# Designing a minibinder against endoribonuclease YbeY

A tyrosine, with a broad ring to lean on and a backbone open to hydrogen bonding, marks this site on YbeY, an endoribonuclease from Pseudomonadota. Around it lie other strand residues and a helix. The binder has 93 residues.

Target sequence: MRLNLSVQYACARDGCPPRTDVLRWVRAALDEEVVLRADITVRFVDADEGRALNVDYRGRDYATNVLSFPYEQGAHLAGDLVVCQPVLATEASAQCKPFAQHAAHLIVHGTLHLQGRDHETSDADAEAMETEERRILAGLGLPDPYADDC

Starting binder: DEEEEKERLKRIKKILDKYAKDLKKLGFHVSPATDDNTGKKGFKVILVKKIKESESEKKKKGIKKLLKFFRNQRMKSSPEEVEARLRQLRKLQ

Here is the predicted structure of the unmutated complex.
Amino acid sequence: MRLNLSVQYACARDGCPPRTDVLRWVRAALDEEVVLRADITVRFVDADEGRALNVDYRGRDYATNVLSFPYEQGAHLAGDLVVCQPVLATEASAQCKPFAQHAAHLIVHGTLHLQGRDHETSDADAEAMETEERRILAGLGLPDPYADDC
Amino acid sequence: DEEEEKERLKRIKKILDKYAKDLKKLGFHVSPATDDNTGKKGFKVILVKKIKESESEKKKKGIKKLLKFFRNQRMKSSPEEVEARLRQLRKLQ
């Protein structure tokens, strides 16, 4: 499997994960039995850009944590992830999680969405996706993202 | 060389602004970008609207071609080439 990853920082880089971490998280979330080539951009944005994208994509006038824009799926995966850094930081703080731990979960989550996973169609689909996220994050040495909050 | 690259990007930005309404109507979001892997400056184009099944094959193909054009990390296209592609996109509306 070949991954061509572009990471873009459209906000303060100090508040974002380094490219090496993003690469590790995206690669861990790709299904190597299906995906032969992946062309993915992960773009970190401020609240203004995050809000604008969410209005345009989902019709909702607020910034959300991650948006997934799939363009091609299957053996050739192509898509964009947009991660709103201020929302990520706020959520990590509210959940008493290290920033990098929450970022890893969101990027794994968004990468599964790019591949066609959906948590909005049924409770069974949501549980299957959460199970896969736990498995992937455990393989990265990270704790269960769905454990109790503080 | 850096002066020439800055001028090329400035001209491309003017062209993107000229076609901003056309891009927005088709569901494109355009932002400045610097690729951390290569260090190259350019523009990121994101398709923020799902392509409806009812859209003509010509329109779907045109949108996908523009996405491919901008996803190319060796985005060394001249301002004239960018504008030619955006003119074709305008015909899709």
């Amino acid at each position: 499997m070949r991954l061509n990853l572009s990471v873009q920082y459209a906000c303060a880089r100090d508040g974002c994960p380094p490219r090496t971490d993003v690469l590790r998280w995206v690669r861990a979330a790709l299904d190597e039995e299906v995906v032969l080539r992946a062309d993915i951009t992960v773009r970190f944005v401020d609240a203004d850009e995050g809000r604008a994208l969410n209005v345009d994509y989902r019709g909702r006038d607020y910034a959300t944590n991650v948006l997934s824009f799939p363009y091609e799926q299957g053996a050739h995966l192509a898509g964009d992830l947009v991660v709103c850094q201020p929302v990520l930081a706020t959520e990590a703080s509210a959940q008493c999680k290290p920033f990098a731990q929450h970022a890893a979960h969101l990027i794994v989550h968004g990468t599964l969405h790019l591949q066609g996973r959906d948590h909005e169609t049924s409770d069974a689909d949501a549980e299957a996706m959460e199970t896969e996220e736990r498995r992937i994050l455990a393989g990265l040495g990270l704790p269960d993202p769905y454990a109790d909050d503080c | 060389d850096e002066e020439e690259e800055k001028e090329r990007l400035k001209r491309i930005k003017k062209i993107l602004d000229k076609y901003a309404k056309d891009l927005k109507k088709l569901g494109f979001h355009v932002s400045p970008a610097t690729d951390d892997n290569t260090g190259k400056k350019g523009f990121k184009v994101i398709l923020v609207k799902k392509i409806k099944e009812s859209e003509s094959e010509k329109k779907k193909k045109g949108i996908k071609k523009l996405l491919k054009f901008f996803r190319n990390q060796r985005m060394k296209s001249s301002p004239e080439e960018v504008e030619a592609r955006l003119r074709q996109l305008r015909k899709l509306q």

All structures here are computed, as is every verdict on whether a mutation strengthens, weakens or preserves binding. Each variant is built from and compared with the reference, meaning the best design so far. Mutations are always in the binder.

## The binder's strands

Q: Ile46, in the second strand, rests against target Phe69. What does p.Ile46Lys do?

A: The variant is predicted to bind far more weakly, and no reliable complex emerges. A charged side chain probably suits this hydrophobic spot poorly.

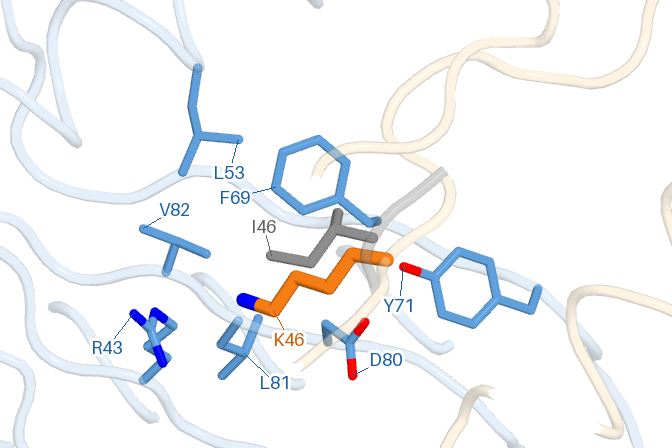
p.Ile46Lys laid onto the reference pose near target Phe69 and Asp80, with the old side chain gray, the new one orange and target residues blue. These views use one predicted model apiece and draw its polar contacts as dashes; the text counts only contacts that most of the models share.

Q: Ser31, in the first strand, hydrogen-bonds to target Glu49, while Lys68, in the second helix, has no lasting contact. What follows from p.Ser31Glu with p.Lys68Leu?

A: A much weaker binder is expected, with no dependable placement. Glu31 may repel Glu49, but the two mutations cannot be separated.

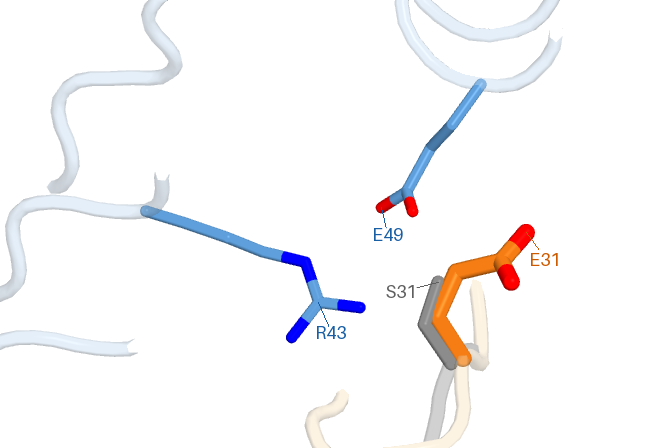
p.Ser31Glu beside target Arg43 and Glu49.

Q: What if p.Ile46Pro replaces the residue lying on target Phe69?

A: Predicted binding is far weaker, and the docking is uncertain. Proline lacks a backbone NH and isoleucine's reach, so it may both distort the strand and underfill the space.

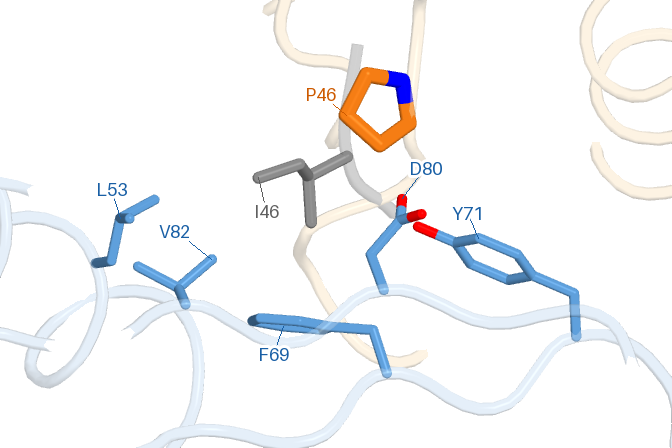
p.Ile46Pro near target Leu53 and Phe69.

## The margins of the interface

Q: Binder Val82, in the third helix, makes no regular contact with the target. How does p.Val82Ile fare?

A: It is expected to be a stronger binder and becomes the reference. Ile82 also stays off the target, but binder Arg74 gains a hydrogen bond to target Asn4. The extra methylene may improve packing within the binder.

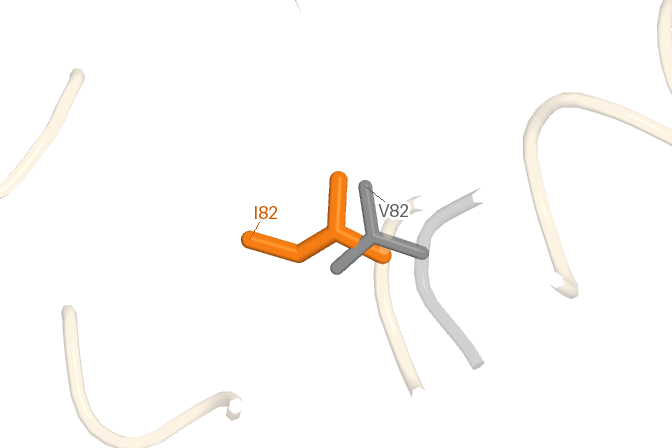
p.Val82Ile, with no target residue close enough to draw.

Q: Ser31 hydrogen-bonds to target Glu49, and Ser77, in a loop, has no lasting contact. What do p.Ser31Ala and p.Ser77Ala do together?

A: The variant is predicted to bind more tightly, so both are carried forward. Ala31 only grazes target Arg43 and Glu49, and Ala77 remains out of contact. The serine's hydrogen bond seems dispensable, though neither mutation can be credited alone.

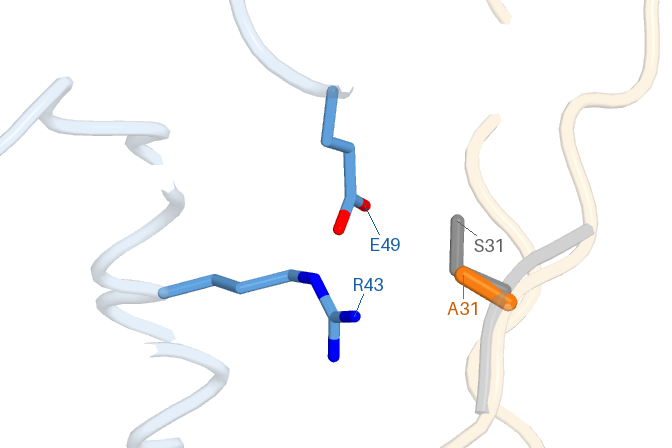
p.Ser31Ala next to target Arg43 and Glu49.

## The second strand and the helices

Q: Lys44, in the second strand, lies along target Gln8 and Thr41, hydrogen-bonds to Thr41 and forms a salt bridge with Asp80. What happens with p.Lys44Ser?

A: Weaker binding is predicted. Ser44 hydrogen-bonds to Gln8 and touches target Arg43, while binder Arg74 bonds to Thr41. These contacts apparently do not make up for the lost salt bridge.

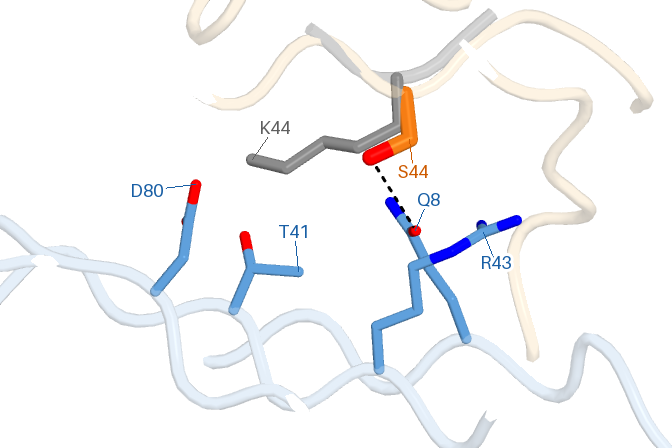
p.Lys44Ser among target Gln8, Thr41, Arg43 and Asp80.

Q: Binder Ile82 has no steady target contact. What does p.Ile82Val do now that Ala31 and Ala77 are present?

A: It is expected to be a weaker binder. Val82 still makes no contact, while binder Leu47 gains packing on target Tyr71 and binder Arg71 loses it. Isoleucine is thus favored in both backgrounds, presumably through an indirect effect.

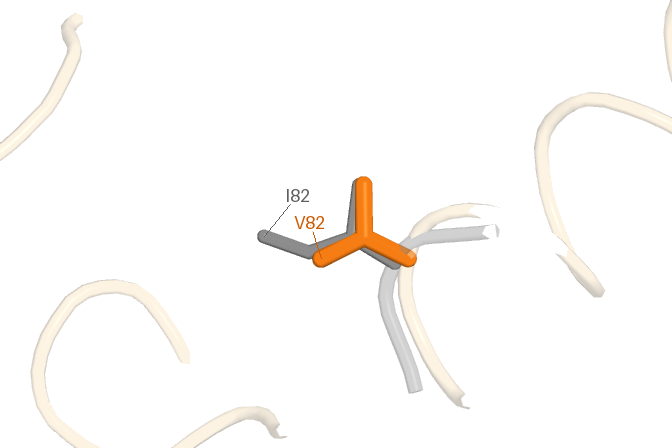
p.Ile82Val, with no target residue within drawing range.

Q: Lys44 combines packing on target Gln8 and Thr41 with polar bonds to Thr41 and Asp80. What about p.Lys44Ile?

A: This variant is predicted to bind more weakly. Ile44 packs against Gln8, Thr41 and Arg43, and binder Asn37 meets target Arg19, but both of lysine's polar bonds disappear. Serine and isoleucine alike lack the long, positive side chain that Asp80 seems to reward.

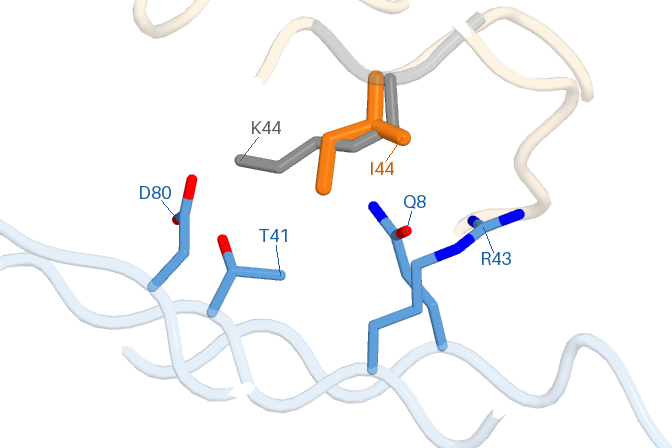
p.Lys44Ile facing target Gln8, Thr41, Arg43 and Asp80.

## Around target Tyr71

Q: Leu67, in the second helix, leans on target Tyr71. What is the effect of p.Leu67Val?

A: The result is expected to be a much weaker binder. Val67 still touches the tyrosine, but binder Arg71 no longer does. Valine is shorter and less suited to helices, which may unsettle the packing here.

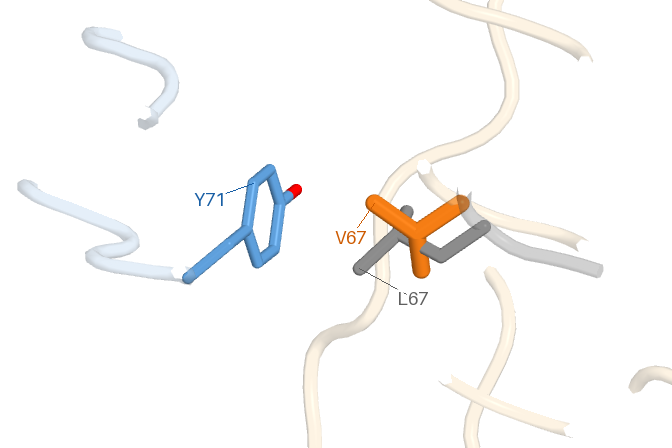
p.Leu67Val against target Tyr71.

Q: Binder Arg71, also in that helix, now hydrogen-bonds to the backbone of target Asp39 and Gly79, packs on Tyr71 and forms a salt bridge with Asp80. How does p.Arg71Asn compare?

A: Predicted binding weakens. Asn71 merely brushes the tyrosine, and binder Asp36 loses its packing on target Val7. Asparagine is probably too short for arginine's partners, and it carries no charge.

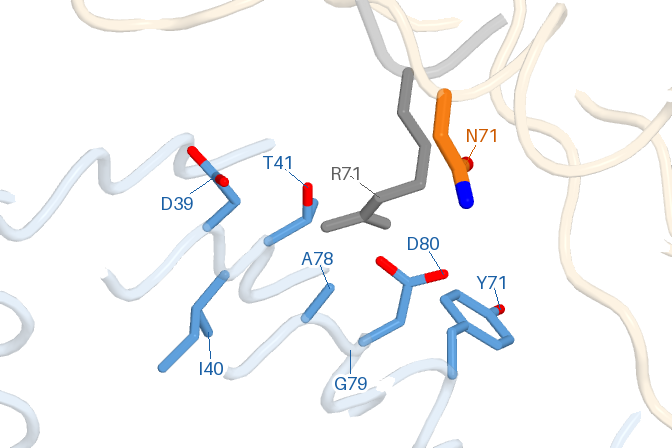
p.Arg71Asn near target Asp39, Tyr71, Gly79 and Asp80.

Q: What if p.Arg71His puts a ring in place of the arginine that links target Asp39, Tyr71, Gly79 and Asp80?

A: A weaker binder is expected. His71 keeps the Asp39 backbone bond and packs on Asp39, Tyr71 and Gly79, but forms no salt bridge. Binder Arg74 gains a bond to the backbone of target Asn4, while binder Leu47 loses its backbone bond to Tyr71. As with asparagine, reach and charge may be what is missing.

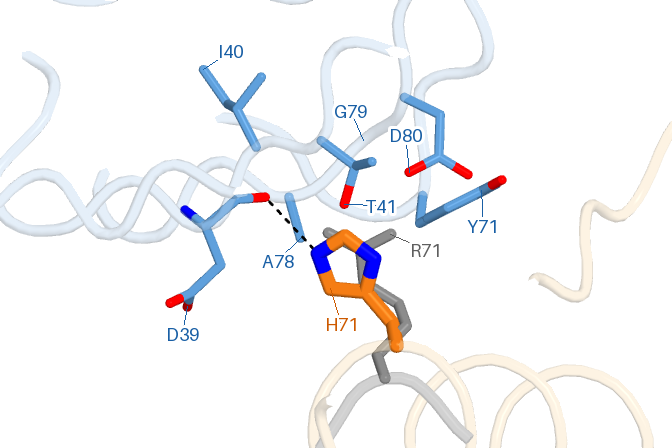
p.Arg71His near target Asp39, Tyr71, Gly79 and Asp80.

## The strands and their connecting loop

Q: Asp36, in the loop, touches target Val7 and forms a salt bridge with Arg19, while Ile46 sits on Phe69. What comes of p.Asp36His with p.Ile46His?

A: The variant is predicted to bind far more weakly and has no trustworthy placement. It removes a charge partner for Arg19 and puts a polar ring at a hydrophobic spot, and either could be responsible.

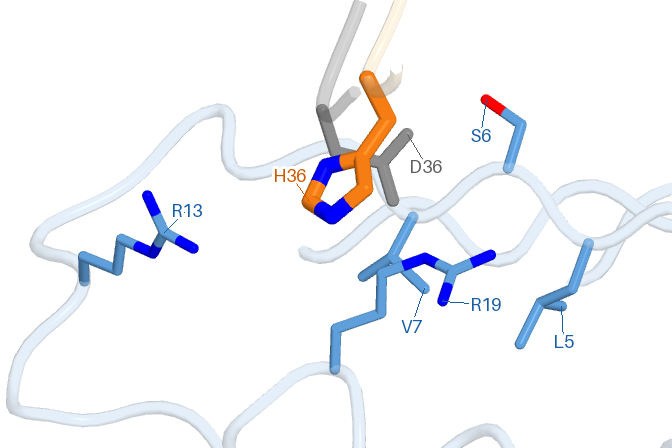
p.Asp36His near target Val7 and Arg19.

Q: Pro32, in the first strand, hydrogen-bonds through its backbone to target Arg43. What does p.Pro32Asp change?

A: It is expected to be a weaker binder. Asp32 keeps the backbone bond and gains no salt bridge with the arginine. The contacts do not explain the drop, although proline's rigidity may help shape the strand.

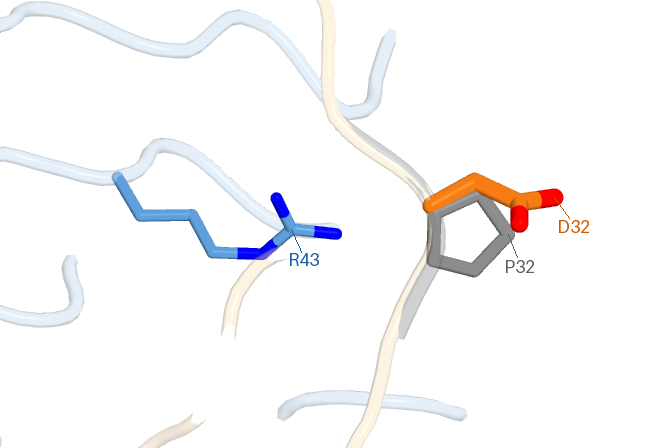
p.Pro32Asp beside target Arg43.

Q: Ile46 packs against target Phe69. How does p.Ile46Val, one carbon smaller, perform?

A: Far weaker binding is predicted, with no reliable complex. Valine is also hydrophobic and branched, so the exact fit of the side chain appears to matter.

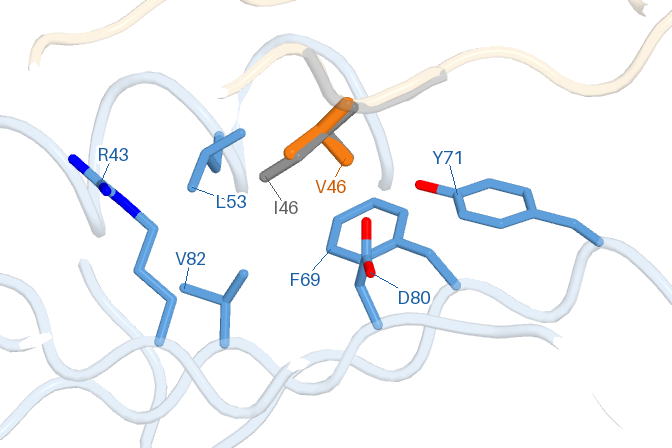
p.Ile46Val near target Leu53 and Phe69.

Q: Asn37, in the loop, only skims target Arg19. What does p.Asn37Val bring?

A: The variant is predicted to bind more tightly and becomes the reference. Val37 still hardly meets Arg19. Binder Leu47 gains packing on target Tyr71, binder Arg71 shifts its packing from Tyr71 to Asp39, and binder Arg74 approaches the like-charged Arg19. No direct contact explains the gain, but valine may stiffen the loop.

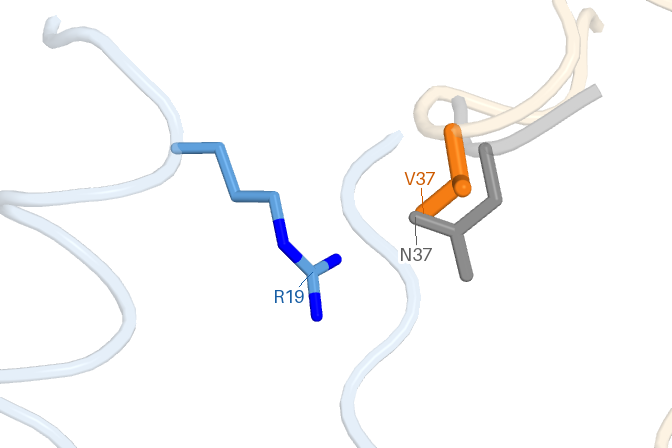
p.Asn37Val close to target Arg19.

Q: Leu47, in the second strand, packs on target Tyr71 and makes a backbone hydrogen bond to it. What happens with p.Leu47Tyr?

A: Predicted binding is about the same, so the reference keeps leucine. Tyr47 preserves both interactions, and binder Ile51 also reaches the target tyrosine. A backbone bond needs no particular side chain, which may explain the tolerance.

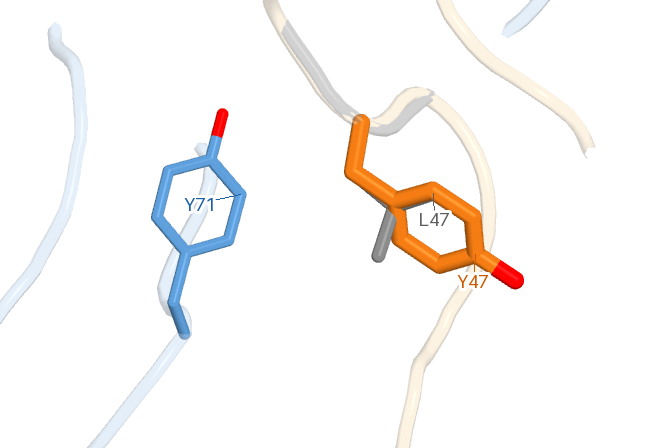
p.Leu47Tyr alongside target Tyr71.

Q: Thr34, in the loop, lightly touches target Val7 and Gln8, and Ile46 now packs on Leu53 and Phe69. What do p.Thr34His and p.Ile46Phe do together?

A: A much weaker binder is expected. His34 packs on target Tyr9, and Phe46 on target Arg43, Phe69, Asp80 and Val82. Binder His29 trades its contacts with Glu49 for a hydrogen bond to Asp56, and binder Ala33 leaves Gln8. The larger ring may displace the first strand, though His34 could share the blame.

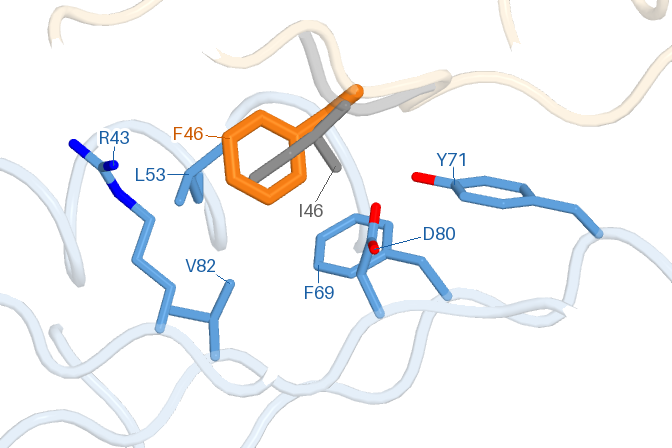
p.Ile46Phe among target Arg43, Leu53, Phe69, Asp80 and Val82.

## What the target wants

The best design carries p.Ser31Ala, p.Asn37Val, p.Ser77Ala and p.Val82Ile. It is predicted to bind far more tightly than the starting design, and its interface is modelled with confidence.

Final binder: DEEEEKERLKRIKKILDKYAKDLKKLGFHVAPATDDVTGKKGFKVILVKKIKESESEKKKKGIKKLLKFFRNQRMKASPEEIEARLRQLRKLQ

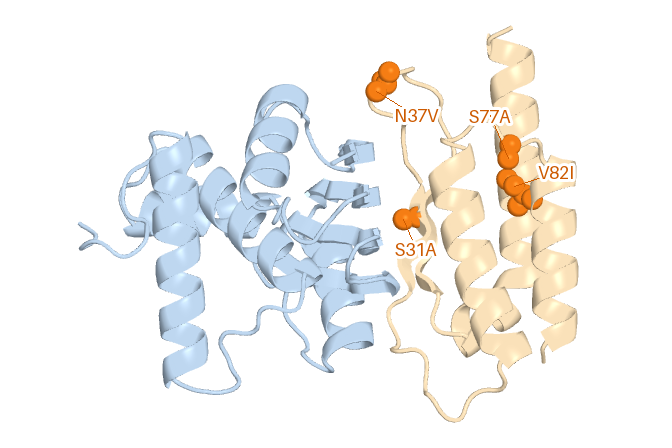
The final complex, with the target pale blue, the binder pale orange and the side chains that differ from the start as orange spheres.

The predictions favor a closely fitted hydrophobic center, with isoleucine at binder position 46 against target Leu53 and Phe69. Target Tyr71 is best served by leucine at 67 and by leucine or tyrosine at 47, whose backbone bonds to it.

Around this center, they favor long, positive side chains: lysine at 44 for target Thr41 and Asp80, and arginine at 71, although in the final model that arginine retains only packing on Asp39. Proline is preferred to aspartate at 32. Binder Asp36 pairs with target Arg19, and binder His29 with Glu49, but neither was tested alone. At the edges, the models favor valine at 37, isoleucine at 82, and alanines at 31 and 77 as a pair, none of which makes a substantial target contact.

The predictions argue against charge, proline or a smaller side chain at 46, valine at 67, and short, uncharged replacements at 44 and 71. Rings at 46 and glutamate at 31 also look risky, though they were tried only alongside other mutations.